User: The site on this Bacillales anti-sigma factor antagonist combines hydrophobic helix surfaces with loops bearing acidic groups and a phenylalanine. How can a nanobody cover the greasy parts while satisfying the polar ones?

Target: MLQYSTTQEDSHLTVTFDGDFDIEATELIQDTIKPMLSDYSIVTINLSKVPFVDSSGMGLLIDLVRSMESSATVVRIAEVREEVFEVFELLQLPEILGEGTFV

Starting nanobody: EVQLVESGGGLVQPGGSLRLSCTTSTSLSSFLMIGWYRQAPGKQRELVASISVIGVTNYADSMKGRFTISRDNARNTVFLEMNNLTTEDTAVYYCNALKLTRPFKKIDYWGQGTQVTVSS

Reply: We can compare each variant with the reference, the best design so far, carrying replacements forward only when the variant improves on it. All structures and binding effects here are computed, not measured in a laboratory. Numbering is sequential along each chain, rather than by an antibody scheme.

User: What does Arg102Asn/Phe104Trp do in the binder's CDR3?

Reply: Arg102 forms salt bridges with target Asp20 and Asp22, while Phe104 rests against target Phe52, Glu83, Val84 and Val87. The pair is predicted to weaken binding. Trp104 keeps those contacts and hydrogen-bonds to the target's Pro51 backbone, but Asn102 trades the salt bridges for a hydrogen bond to Asp20. Losing the charge probably costs more than the new bonds repay.

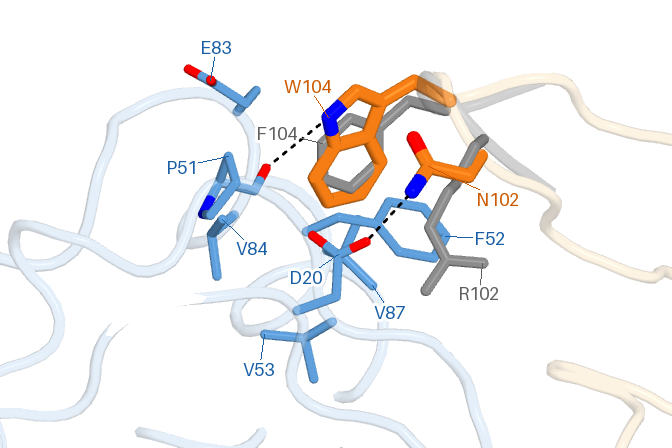
Arg102Asn/Phe104Trp near target Asp20, Pro51 and Phe52, with old side chains gray, new ones orange and target residues blue. These views use one predicted model apiece and draw its polar contacts as dashes; only those that persist from model to model count as bonds in the text.

User: And Ser29Ala/Ser52Leu, in CDR1 and CDR2?

Reply: Ser29 hydrogen-bonds through its backbone to target Ser55, and Ser52 grazes target Leu91. The predicted effect is negative. Ala29 keeps the bond, Leu52 meets target Leu91 and Gln92, and binder Met33 reaches target Leu90. These added contacts do not explain the decline.

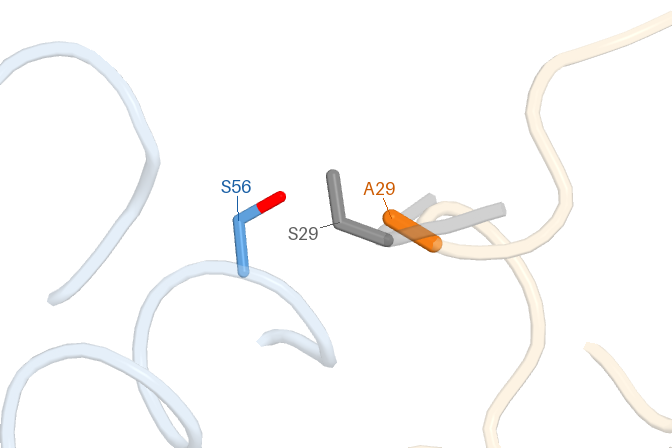
Ser29Ala beside target Ser56.

User: What about Ser29Asp/Phe104Met?

Reply: Ser29 supplies that backbone bond, and Phe104 covers the target patch around Phe52 and Val87. This variant is predicted to strengthen binding and becomes the reference. Both new residues keep their predecessors' contacts, while binder Ser30 loses its bond to target Ser55 and binder Ile54 leaves target Leu93. Flexible methionine may fit the patch better, but neither replacement can be credited alone.

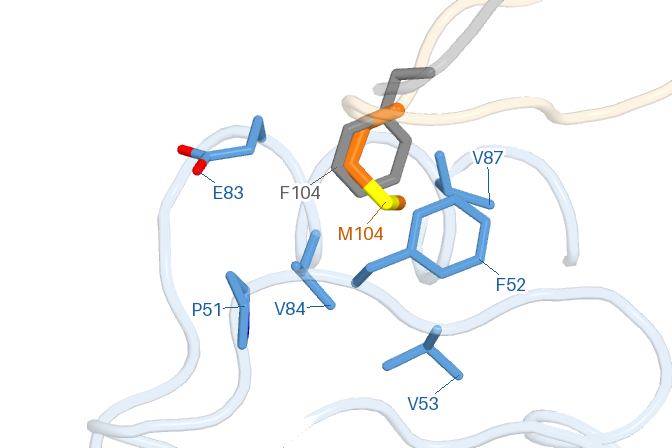
Phe104Met among target Phe52, Glu83, Val84 and Val87.

User: How does Ser30Ala/Arg102Leu fare?

Reply: Ser30 now only brushes target Ser55; Arg102 pairs with target Asp20 and Asp22 and leans on Phe52. The change is expected to hurt. Ala30 remains peripheral, and Leu102 retains only Phe52, suggesting that hydrophobic contact cannot replace charge pairing here.

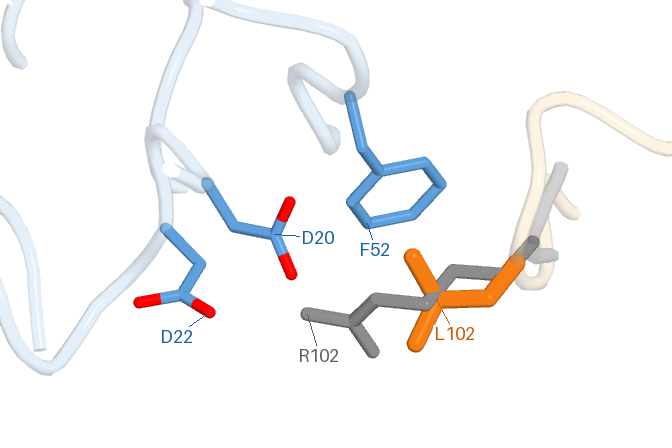
Arg102Leu near target Asp20, Asp22 and Phe52.

User: And Val56Ser/Arg102Tyr?

Reply: Val56, in CDR2, touches target Ile96, and Arg102 bridges the target aspartates. Binding is predicted to weaken. Ser56 instead hydrogen-bonds to the target's Leu91 backbone, Tyr102 keeps only target Phe52, and binder Leu32 leaves target Ser55. The missing salt bridges are again a likely cause.

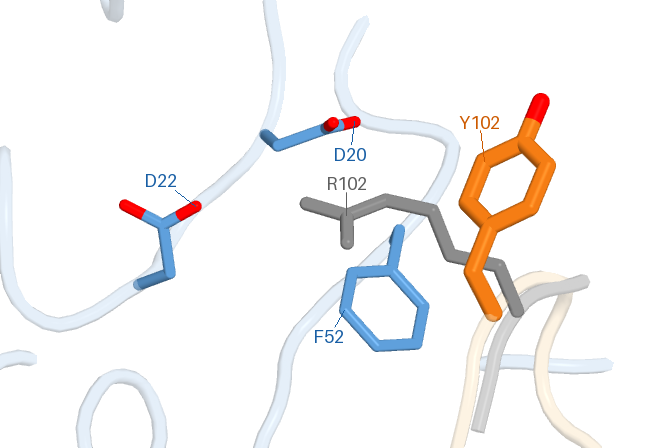
Arg102Tyr near target Asp20, Asp22 and Phe52.

User: What does Val56Ile do alone?

Reply: Val56 lies against target Ile96. Predicted binding is essentially unchanged, so valine stays. Isoleucine touches the same residue, and its extra carbon apparently adds little.

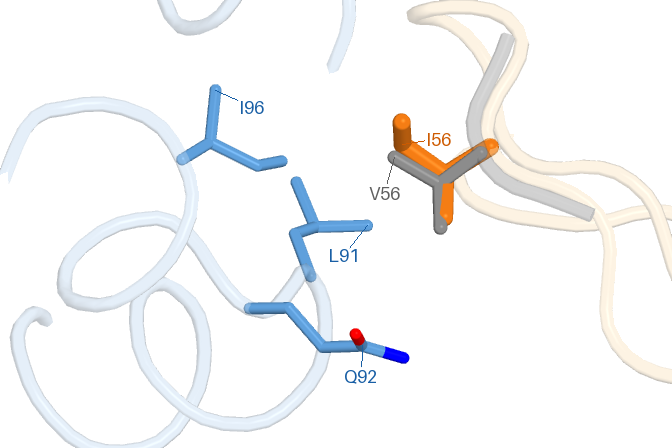
Val56Ile beside target Leu91, Gln92 and Ile96.

User: And Leu100Met, in CDR3?

Reply: Leu100 contacts target Phe52 and Val87. The predicted effect is positive, and Met100 enters the reference. It keeps both contacts and adds target Asp54, while binder Ser30 regains its backbone bond to target Ser55. The longer, unbranched chain probably follows this surface more closely.

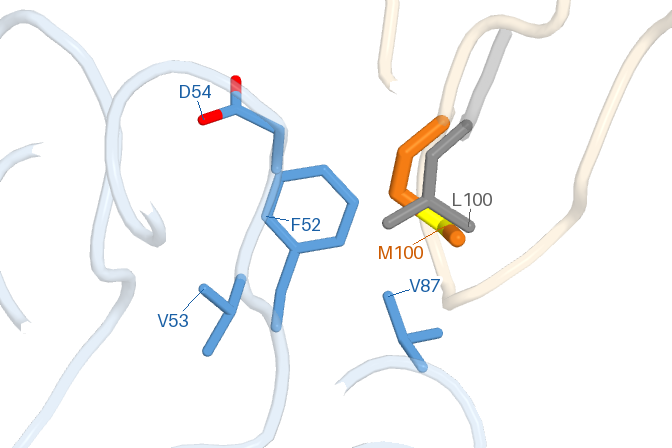
Leu100Met among target Phe52, Asp54 and Val87.

User: What happens with Asp29Tyr/Phe31Thr?

Reply: Asp29's backbone bonds to target Ser55, which Phe31 only skims. The pair is predicted to weaken binding greatly. Thr31 takes over the backbone bond, leaving Tyr29 in faint contact with target Ser55 and Ser56. Moving aromatic bulk along CDR1 may distort the loop, though the contacts hardly explain so large an effect.

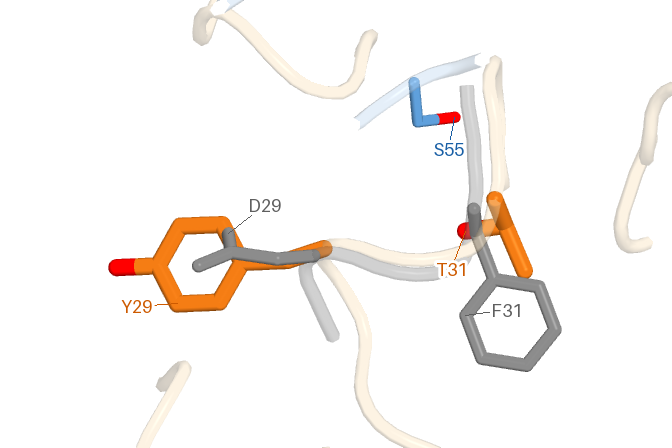
Asp29Tyr/Phe31Thr beside target Ser55.

User: And Asp29Arg/Ser52Leu?

Reply: Asp29 bonds to target Ser55, and Ser52 sits at the edge of target Leu91. This is expected to hurt. Arg29 preserves the backbone bond, and Leu52 again meets target Leu91 and Gln92. Both variants containing Leu52 decline, so leucine may crowd this spot, although neither isolates it.

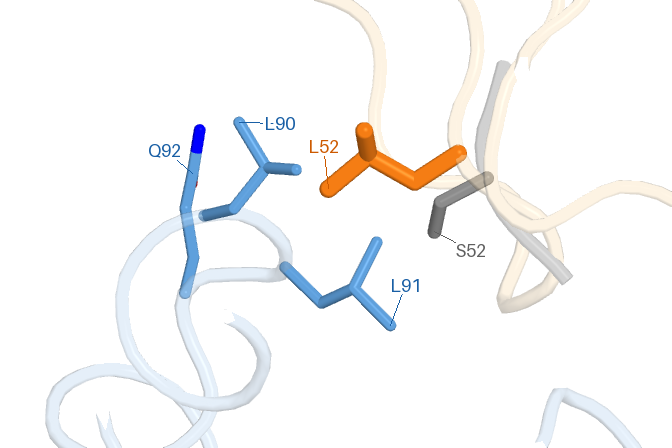
Ser52Leu near target Leu90, Leu91 and Gln92.

User: What about Asp29Asn/Thr101Glu?

Reply: Asp29 holds its bond to target Ser55, while Thr101 scarcely reaches target Phe52. The predicted effect is neutral, and the reference stands. Asn29 keeps the bond and Glu101 stays marginal, suggesting that binder position 29 does not require a negative charge.

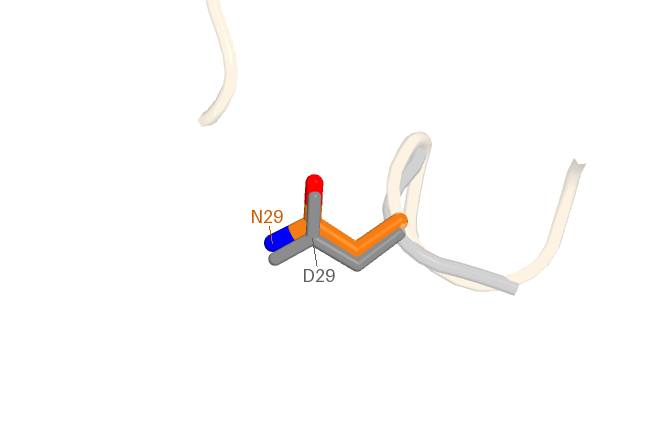
Asp29Asn, with no target residue close enough to draw.

User: How does Val53Leu/Met100Tyr compare?

Reply: Binder Val53 touches target Ser55, and Met100 spans target Phe52, Asp54 and Val87. The predicted effect is strongly negative. Leu53 keeps its contact, and binder Asn58 gains a hydrogen bond to target Gln92, but Tyr100 retains only Val87. A rigid ring may be unable to lie where methionine does.

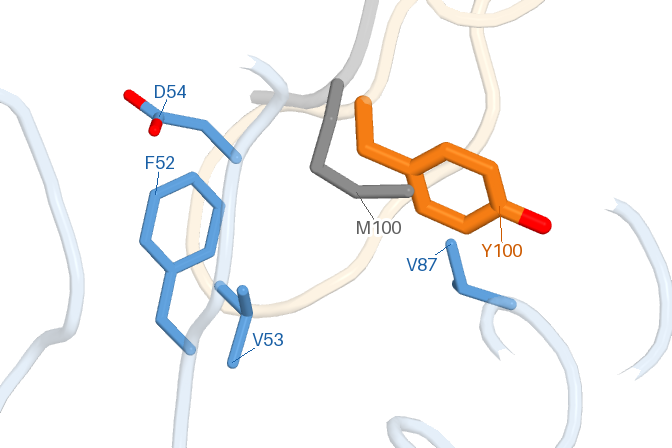
Met100Tyr near target Phe52, Asp54 and Val87.

User: And Ile54Phe/Met100Leu?

Reply: Ile54, in CDR2, touches target Ile62 and Ile96; Met100 covers target Phe52, Asp54 and Val87. Together the replacements are expected to help, and both enter the reference. Phe54 contacts target Met58, Gly59, Ile62, Leu91, Leu93 and Ile96. Leu100 lacks the Val87 contact, and binder Ser30 loses its backbone bond. Since the earlier comparison favors methionine at 100, the gain probably comes from the ring filling a hydrophobic hollow between helices.

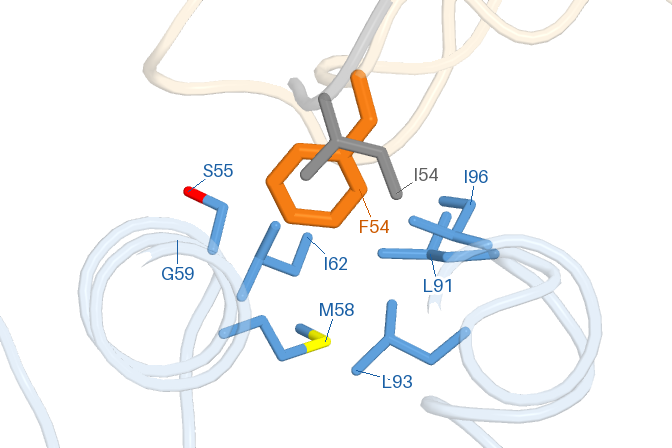
Ile54Phe among target Met58, Gly59, Ile62, Leu91, Leu93 and Ile96.

User: What does Met33Ile/Ile107Val do?

Reply: Met33, in CDR1, rests on target Leu90, while Ile107, in CDR3, has no lasting target contact. Binding is expected to stay about level, so neither is kept. Ile33 adds target Leu91 without evident benefit, and Val107 remains off the interface.

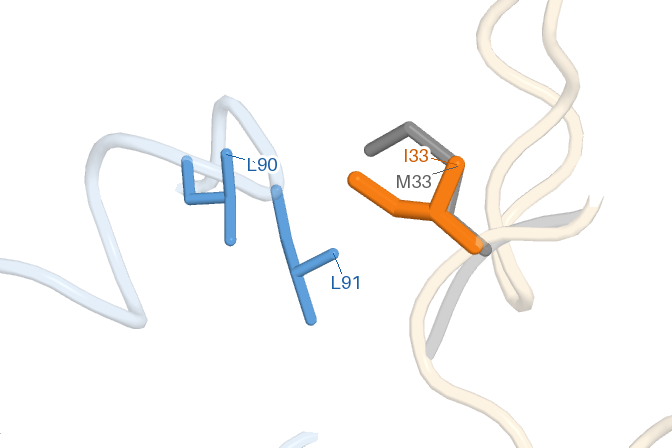
Met33Ile beside target Leu90 and Leu91.

User: And Ile34Val/Ile107Val?

Reply: Neither isoleucine consistently touches the target. Predicted binding is about the same, leaving the reference unchanged. The valines make no stable contact either, which probably explains why trimming these side chains matters little.

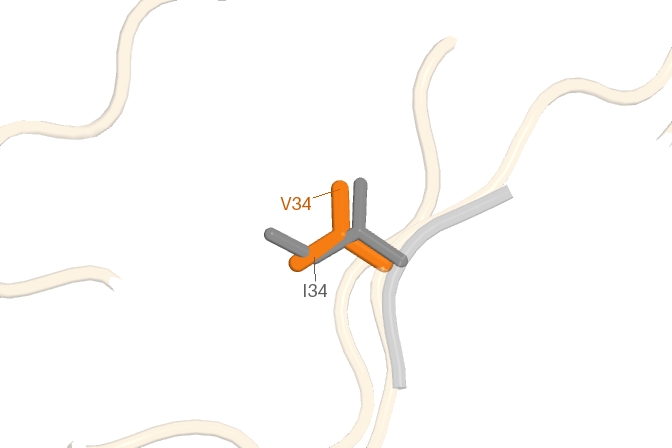
Ile34Val, with no target residue near enough to show.

User: What about Leu100Phe/Pro103Arg?

Reply: Leu100 lies against target Phe52 and Asp54, and Pro103 grazes Phe52. This variant is expected to hurt badly. Phe100 shifts to target Val87 and Leu90, binder Leu98 also meets Leu90, and Arg103 finds no steady partner. Binder Arg102 loses its bridge to target Asp22, Asp29 its bond to target Ser55, and Phe54 its contact with target Gly59. Adding a ring, removing proline's constraint, or both may reshape CDR3 and shift the binder.

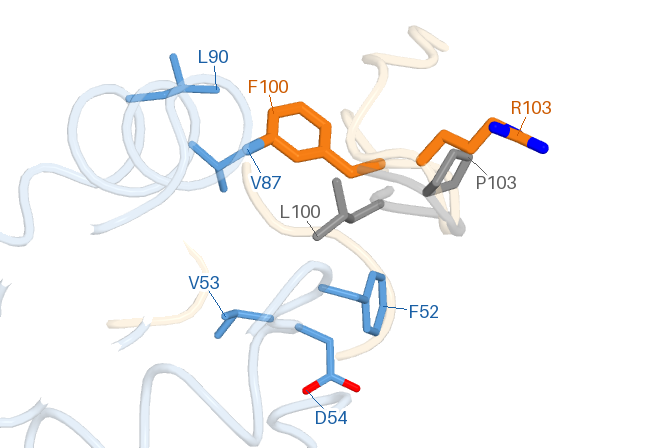
Leu100Phe/Pro103Arg near target Phe52, Asp54, Val87 and Leu90.

User: And Leu32Glu/Arg102Gly?

Reply: Leu32 contacts target Leu91, while Arg102 engages target Asp20, Asp22 and Phe52. Binding is predicted to weaken sharply. Glu32 keeps Leu91 and hydrogen-bonds to target Ser55, but Gly102 forms no salt bridges. Nearby contacts rearrange, with binder Asp29, Leu100 and Met104 losing target Ser55, Asp54 and Phe52, respectively. Removing arginine and placing a carboxylate beside hydrophobic surface could both contribute.

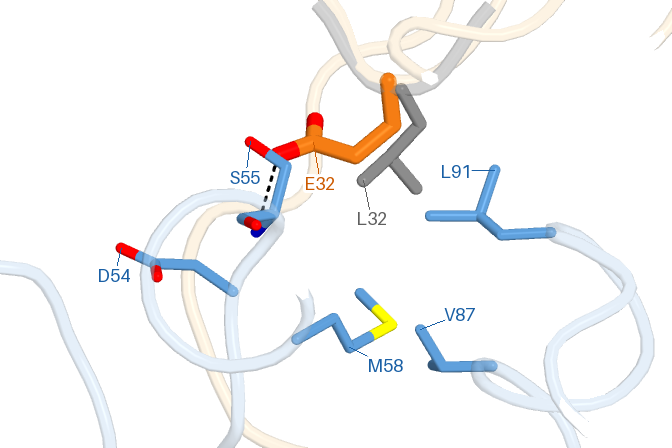
Leu32Glu among target Ser55, Met58, Val87 and Leu91.

User: What does Phe54Asn do?

Reply: Phe54 sits in the target hollow lined by Met58, Ile62, Leu91, Leu93 and Ile96. The predicted effect is large and negative. Asn54 touches Ile62 and hydrogen-bonds to the Leu91 backbone but gives up the remaining contacts. Because this replacement stands alone, it strongly suggests that a polar bond cannot repay the lost hydrophobic burial.

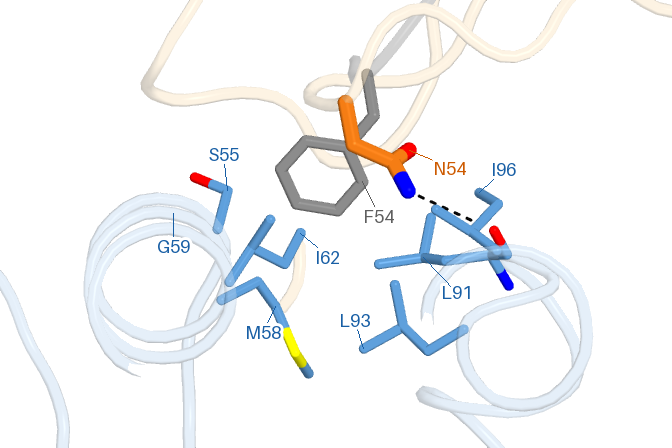
Phe54Asn among target Met58, Ile62, Leu91, Leu93 and Ile96.

User: Which design is best overall?

Reply: The reference carrying Ser29Asp/Ile54Phe/Phe104Met, with position 100 back at leucine, is predicted to bind far better than the start, and its interface is modelled with confidence.

Final nanobody: EVQLVESGGGLVQPGGSLRLSCTTSTSLDSFLMIGWYRQAPGKQRELVASISVFGVTNYADSMKGRFTISRDNARNTVFLEMNNLTTEDTAVYYCNALKLTRPMKKIDYWGQGTQVTVSS

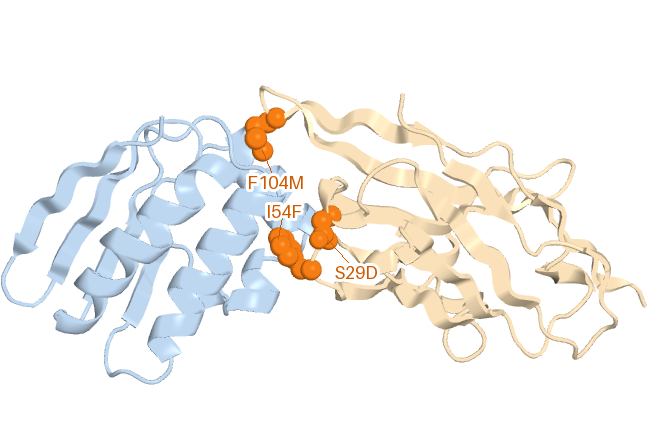
The final complex, with the target pale blue, the binder pale orange and side chains that differ from the start as orange spheres.

User: What does this target want from a binder?

Reply: The predictions favor a large hydrophobic ring at binder position 54, between the target's helices, and arginine at 102, pairing with target Asp20 and Asp22. Around target Phe52 they favor flexible nonpolar side chains: methionine or leucine at 100, and methionine at 104, although its contribution is never isolated. Methionine outperforms leucine at 100 but is untested alongside Phe54. Binder Leu32, Met33, Val53 and Val56 supply the surrounding packing, and aspartate or asparagine at 29 accommodates the backbone bond to target Ser55.

The predictions argue against a small polar residue at 54 and, from combined replacements, against removing Arg102, putting rings at 29 or 100, or introducing leucine at 52 or glutamate at 32. New hydrogen bonds are not expected to compensate for lost hydrophobic packing or salt bridges at this site.